The starting design is a 94-residue minibinder that rests its second and third helices against a largely helical surface of its target, a TetR/AcrR family transcriptional regulator from Nocardia.

Target sequence: MTEASSTMQSAAGTRLNRRGRETRQRLLDIAIECLAQGSGEPLSANRIAKEAGVSWGTLKHQFGDIDGLWAAVLIELTDRSGANNPEIWPQVSGSIRDRVWEMVDAMWTILGSPEGQAVETLRAGLPNGQTERLEVFPLTAAAMTEYEDAWLRAFEYFLADLPLDADKVHRVQALIPMAMRGINNERRLSSTADLAAARHCLVDSIAVYLH

Starting binder: MKELEEILEILSKIKTLEQFKNGLKQIVRVVAKVEDEETKRKALKLAGIAYKKYQKIMEDSDDPDEADEKIRKLPKELAPEFKKIVEAWKKKNS

The binder's helix 2 lies across target Leu134, Glu135, Pro138 and Leu139, while helix 3 reaches target residues including Ile75, Asp79 and Asp149. All structures and outcomes here are computed predictions, with no binding measured. Each mutant makes one swap in the incumbent, the best binder so far.

## Pro64 to Asp

Problem: Binder Pro64, in helix 4, has no lasting contact with the target. Does swapping it to Asp improve predicted binding, or is it a liability?

Solution: It improves predicted binding, and this mutant becomes the incumbent. Asp64 makes no lasting contact either, so the contacts do not explain the gain.

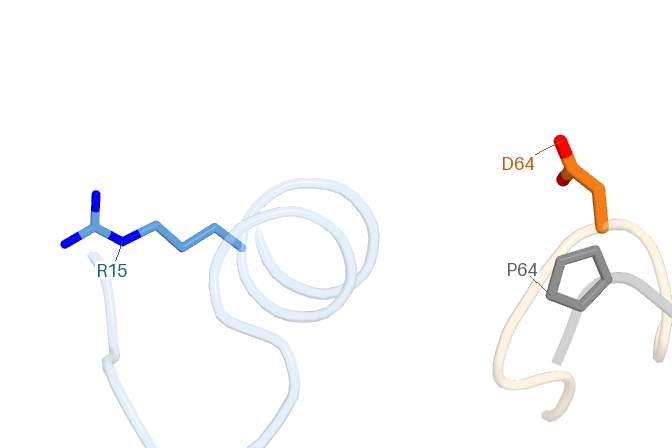
Pro64 to Asp, with the old side chain in gray, the new one in orange and target Arg15 in blue. The close-ups each come from a single predicted structure, whose polar contacts are dashed; some don't hold up in repeat predictions, and the text doesn't count them.

## Arg29 to Lys

Problem: Binder Arg29, in helix 2, lies against target Glu135, forming a salt bridge and a hydrogen bond to its backbone. Is the Lys mutant predicted to bind more tightly than the incumbent?

Solution: No, about as tightly, so Arg stays. Lys29 loses the hydrogen bond but keeps the packing and salt bridge, suggesting that a long, positive side chain is what matters.

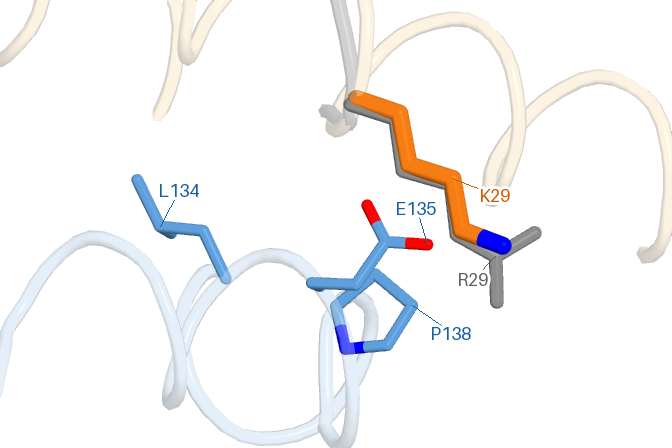
Arg29 to Lys, with target Leu134, Glu135 and Pro138.

## Ala32 to Ile

Problem: Binder Ala32, in helix 2, rests on target Leu134. What consequence does a swap to Ile have for modelled binding?

Solution: Modelled binding becomes far weaker. Ile32 touches target Leu134 and Glu135, while binder Arg29 loses its packing and salt bridge with Glu135. The branched side chain probably crowds that pairing apart.

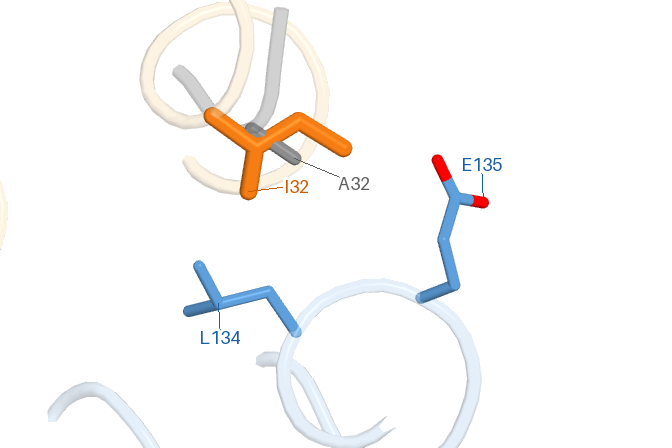
Ala32 to Ile, with target Leu134 and Glu135.

## Gly48 to Leu

Problem: Binder Gly48, in helix 3, only grazes target Ala142 and Ala143. Would you expect Leu here to help the binder engage?

Solution: No, it is predicted to hinder engagement. Leu48 meets both alanines plus target Ile75 and Glu146, but binder Lys45 loses its packing and salt bridge with target Asp149. The added bulk may prevent helix 3 from seating closely.

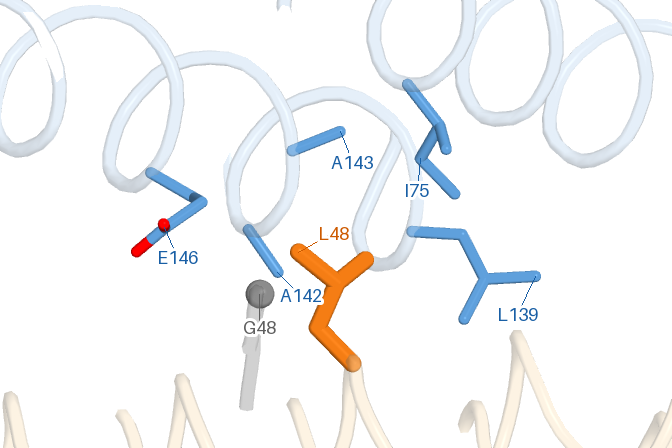
Gly48 to Leu, with target Ile75, Ala142, Ala143 and Glu146.

## Val28 to Ile

Problem: Binder Val28, in helix 2, sits against target Pro138. If we introduce Ile, should we expect the binder to improve?

Solution: No, expect a decline. Ile28 also reaches target Leu139 and Ala142, and binder Asp62 gains a salt bridge to target Arg21. However, binder Arg29 stops packing against target Glu135, hinting that even one extra carbon disturbs the fit of helix 2.

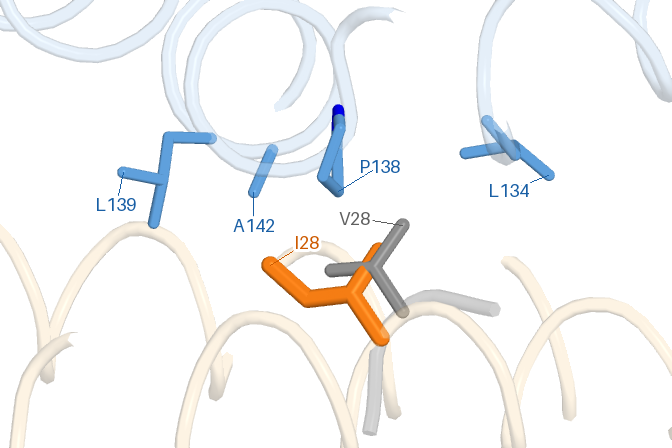
Val28 to Ile, with target Pro138, Leu139 and Ala142.

## Val28 to Leu

Problem: The incumbent still has Val28 against target Pro138. Does swapping it to Leu improve predicted binding, or is it a liability?

Solution: It is a large predicted liability. Leu28 touches target Leu134, Pro138, Leu139 and Ala142, and binder Leu44 gains contacts too, but binder Arg29 loses both packing and salt bridge with target Glu135. As with Ile, a larger side chain seems to gain contacts at its neighbor's expense.

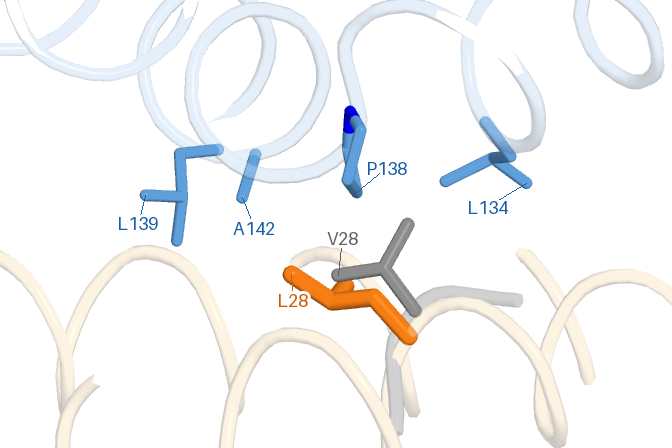
Val28 to Leu, with target Leu134, Pro138, Leu139 and Ala142.

## Ala47 to Lys

Problem: Binder Ala47, in helix 3, just brushes target Ala142. Is the Lys mutant predicted to bind more tightly than the incumbent?

Solution: No, far less tightly. The mutant cannot be placed reliably on the target, leaving no contacts to interpret. One possibility is that a long, charged side chain has no room here.

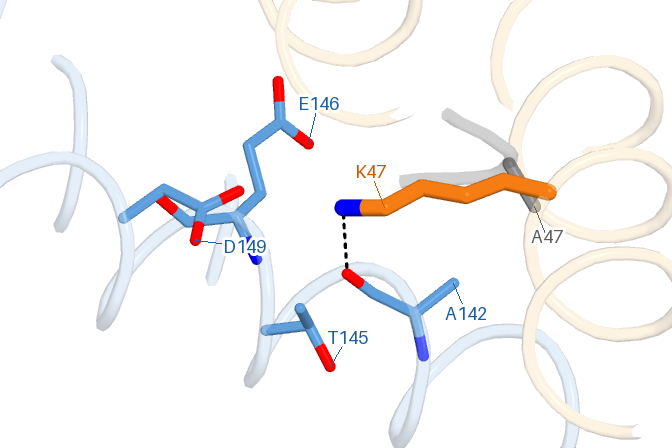
Ala47 to Lys, with target Ala142, Thr145, Glu146 and Asp149.

## Lys25 to Tyr

Problem: Binder Lys25, in helix 2, forms a salt bridge with target Asp65 and lies along target Pro138 and Leu139. What does a swap to Tyr do to computed binding?

Solution: Computed binding becomes much weaker. Tyr25 keeps the packing but offers Asp65 only a hydrogen bond, and binder Arg29 loses its hydrogen bond and packing with target Glu135. A neutral ring is probably a poor substitute for a flexible positive charge.

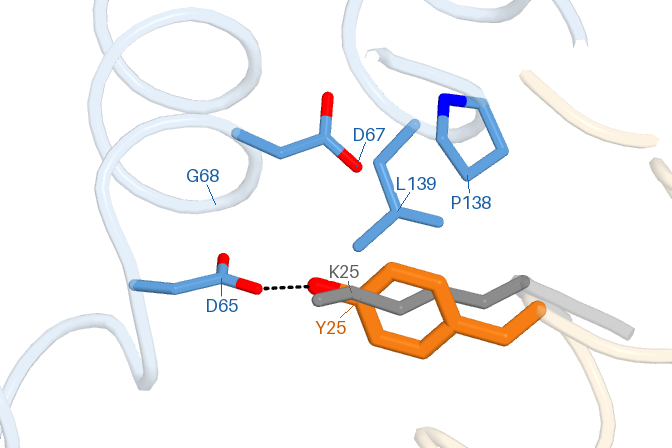
Lys25 to Tyr, with target Asp65, Pro138 and Leu139.

## Tyr51 to Glu

Problem: Binder Tyr51, in helix 3, hydrogen-bonds to the backbone of target Gly68 and nestles against target Ala71, Ile75 and Leu139. Would you expect Glu here to help engagement?

Solution: No, predicted engagement seems unaffected, and Tyr stays. Glu51 retains only the Ile75 and Leu139 contacts, and binder Arg41 loses its salt bridge to target Asp149. The remaining packing may suffice, though the contacts do not fully explain the tolerance.

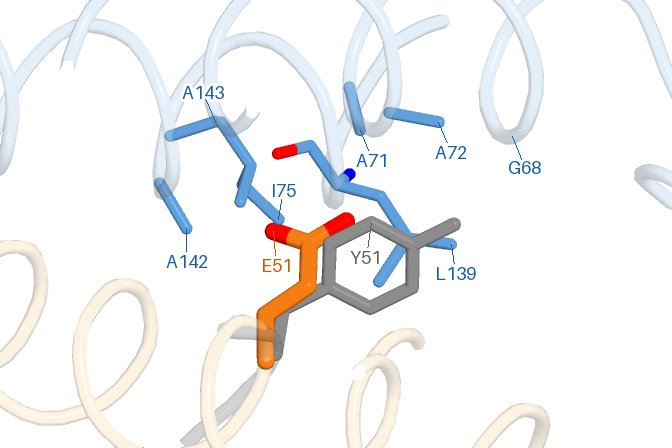
Tyr51 to Glu, with target Gly68, Ala71, Ile75 and Leu139.

## Glu59 to Trp

Problem: Binder Glu59, in helix 3, makes only glancing contact with target Arg21 and Arg24. If we introduce Trp, should we expect improvement?

Solution: No, expect a decline. Trp59 lies against target Arg24, Phe63 and Ala72, and binder Gln55 and Met58 also gain contacts. Losing a negative charge near the target's arginines may outweigh these additions.

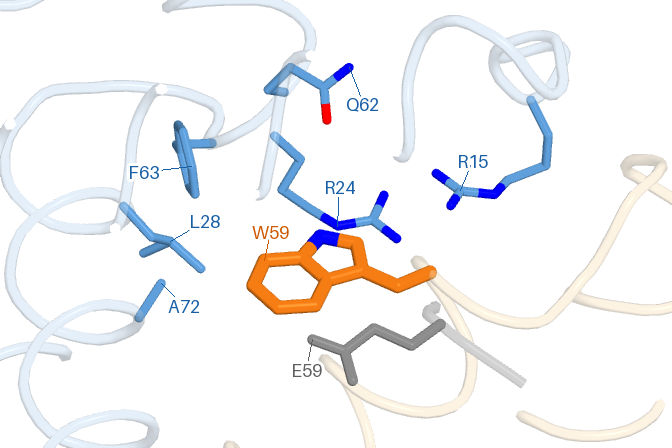
Glu59 to Trp, with target Arg24, Phe63 and Ala72.

## Arg29 to Asp

Problem: Binder Arg29 holds target Glu135 through packing, a salt bridge and a backbone hydrogen bond. Does swapping it to Asp improve modelled binding, or is it a liability?

Solution: It is a liability in the model. Asp29 merely skims target Leu134, and binder Arg41 loses its salt bridge to target Asp149. Unlike Lys, the short, negative Asp cannot pair with Glu135, which likely explains the difference.

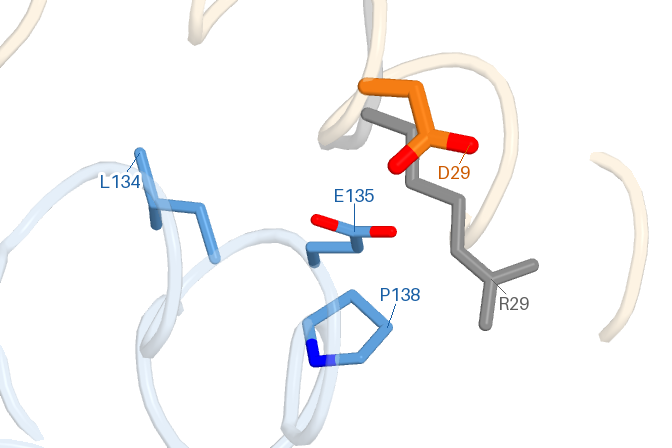
Arg29 to Asp, with target Leu134, Glu135 and Pro138.

## Tyr51 to Trp

Problem: Binder Tyr51 touches target Ala71, Ile75 and Leu139 and hydrogen-bonds to target Gly68. Is the Trp mutant predicted to bind more tightly than the incumbent?

Solution: No, less tightly. Trp51 keeps all those contacts and also presses against Gly68. Since the smaller Glu is tolerated, the double ring may simply be too bulky.

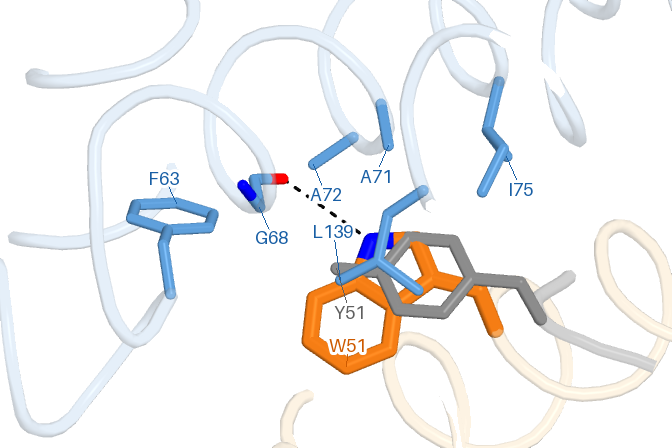
Tyr51 to Trp, with target Gly68, Ala71, Ile75 and Leu139.

## Lys21 to Pro

Problem: Binder Lys21, in helix 2, leans on target Leu139. What consequence does a swap to Pro have for predicted binding?

Solution: Predicted binding becomes stronger, making this the new incumbent. Pro21 scarcely reaches Leu139, while the backbone of binder Ser61 gains a hydrogen bond to target Arg21. Proline usually disrupts helices, but here it may subtly adjust how the binder sits; the local contacts give no explanation.

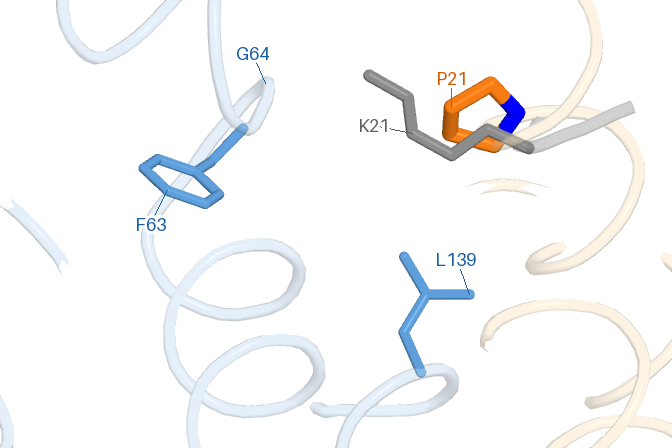
Lys21 to Pro, with target Phe63, Gly64 and Leu139.

## Lys25 to Phe

Problem: Binder Lys25 now lies against target Asp67, Pro138 and Leu139, keeping its salt bridge to target Asp65. Would you expect Phe here to help engagement?

Solution: No, it is expected to hinder engagement severely, and no reliable bound arrangement emerges. Together with the Tyr result, this suggests that the acidic patch favors a flexible positive side chain over a ring.

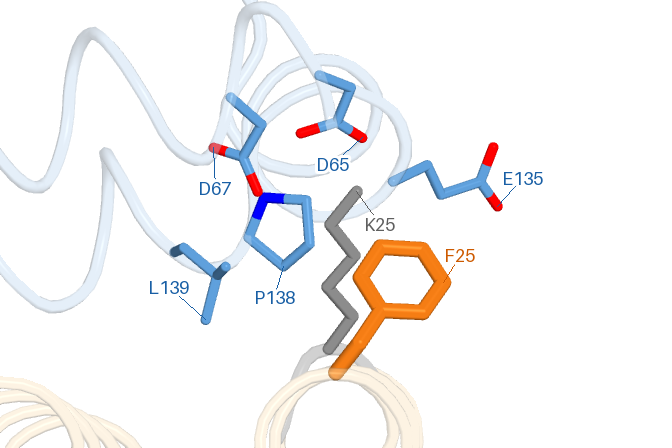
Lys25 to Phe, with target Asp65, Asp67, Pro138 and Leu139.

## Lys45 to Ser

Problem: Binder Lys45, in helix 3, rests against target Asp149 in a salt bridge, close to target Arg153. If we introduce Ser, should we expect the binder to improve?

Solution: Yes, improvement is expected, and the mutant becomes the incumbent. Ser45 hydrogen-bonds to target Glu146 and Asp149. Elsewhere, binder Met58 gains contact with target Leu16, and binder Asp62 loses a backbone hydrogen bond to target Asn17. Ser probably preserves a polar link while removing repulsion from Arg153.

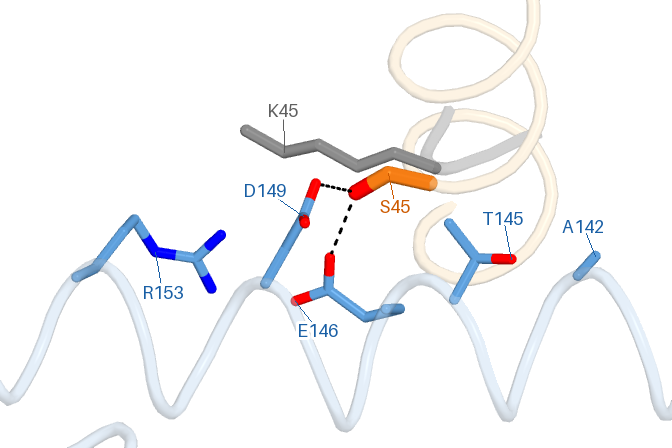
Lys45 to Ser, with target Glu146, Asp149 and Arg153.

## Ile49 to His

Problem: Binder Ile49, in helix 3, sits against target Glu146. Does swapping it to His improve predicted binding, or is it a liability?

Solution: Neither; it is predicted to be neutral, and Ile stays. His49 hardly contacts Glu146, and binder Met58 parts from target Leu16, so neither contact appears essential.

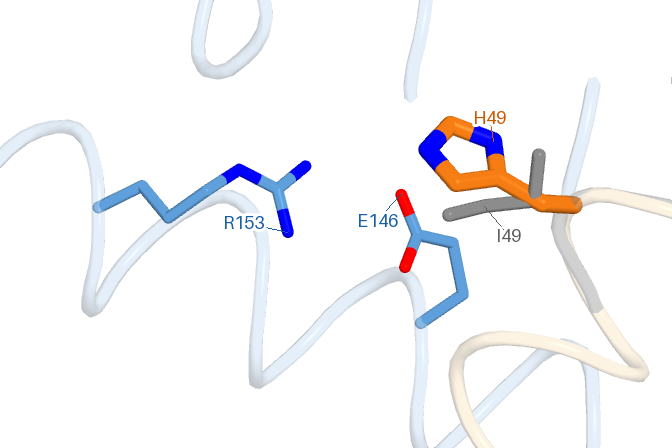
Ile49 to His, with target Glu146 and Arg153.

## Met58 to Val

Problem: Binder Met58, in helix 3, touches target Leu16 and Arg24. Is the Val mutant predicted to bind more tightly than the incumbent?

Solution: No, about as tightly, so Met stays. The shorter Val58 reaches only Arg24, again suggesting that the Leu16 contact contributes little.

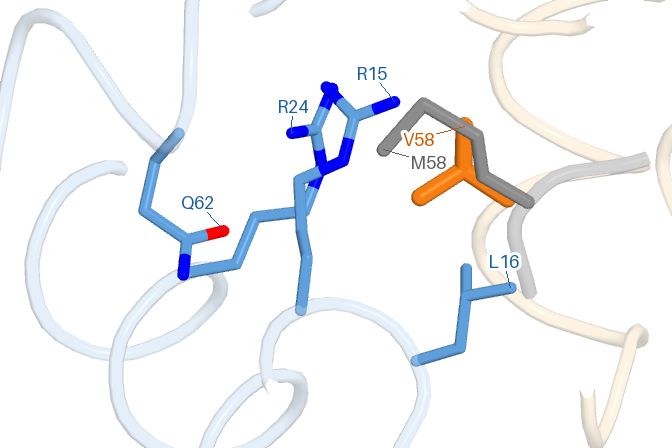
Met58 to Val, with target Leu16 and Arg24.

## Met58 to Lys

Problem: Binder Met58 still rests on target Leu16 and Arg24. What does a swap to Lys do to computed binding?

Solution: Computed binding is essentially unchanged, and the incumbent stands. Lys58 instead meets target Gln62 and hydrogen-bonds to the backbone of target His61. Binder Tyr51, Glu59 and Asp62 gain contacts, while binder Ser61 loses its hydrogen bond to target Arg21. These changes may roughly cancel.

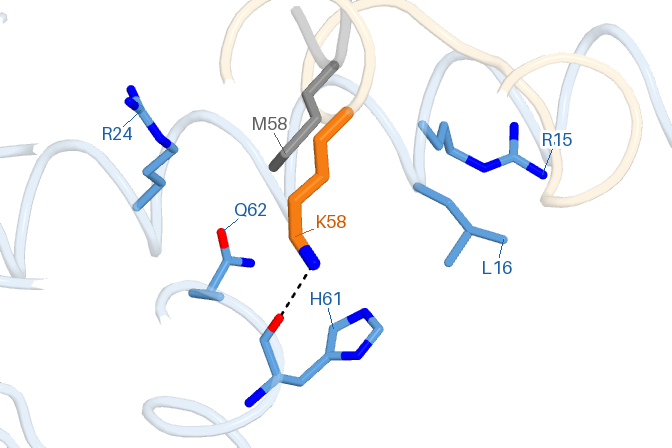
Met58 to Lys, with target Leu16, Arg24, His61 and Gln62.

## What the predictions favor

The best design carries Pro64 to Asp, Lys21 to Pro and Lys45 to Ser. It is predicted to bind far better than the start, with a confidently modelled interface.

Final binder: MKELEEILEILSKIKTLEQFPNGLKQIVRVVAKVEDEETKRKALSLAGIAYKKYQKIMEDSDDDDEADEKIRKLPKELAPEFKKIVEAWKKKNS

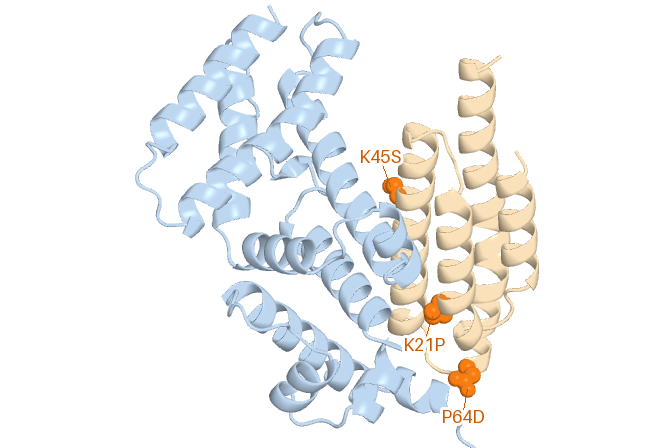
The final complex, with the target in pale blue, the binder in pale orange and side chains that differ from the start as orange spheres.

On binder helix 2, the predictions favor long, positive side chains: Lys25 for target Asp65, and Arg or Lys at 29 for target Glu135. Around them, binder Leu24 and the compact Val28 and Ala32 cover the nonpolar patch of target Leu134, Pro138 and Leu139.

On helix 3, they favor small residues at 47 and 48, and a small, neutral hydrogen-bonding residue at 45, where target Glu146 and Asp149 lie near Arg153. Binder Tyr51 covers target Ala71 and Leu139, though Glu does about as well, and Glu is preferred to Trp at 59. Binder Arg41 and Lys52 form salt bridges to target Asp149 and Asp79, respectively, but neither is swapped here. Binder positions 49 and 58 tolerate the alternatives tried, while Pro21 and Asp64 are favored for reasons that remain unclear.

The predictions argue against aromatic rings at binder position 25, Asp at 29, Trp at 51, and extra bulk at 28, 32, 47 or 48. Against this target, they favor a close fit with well-matched charges over larger side chains that simply touch more surface.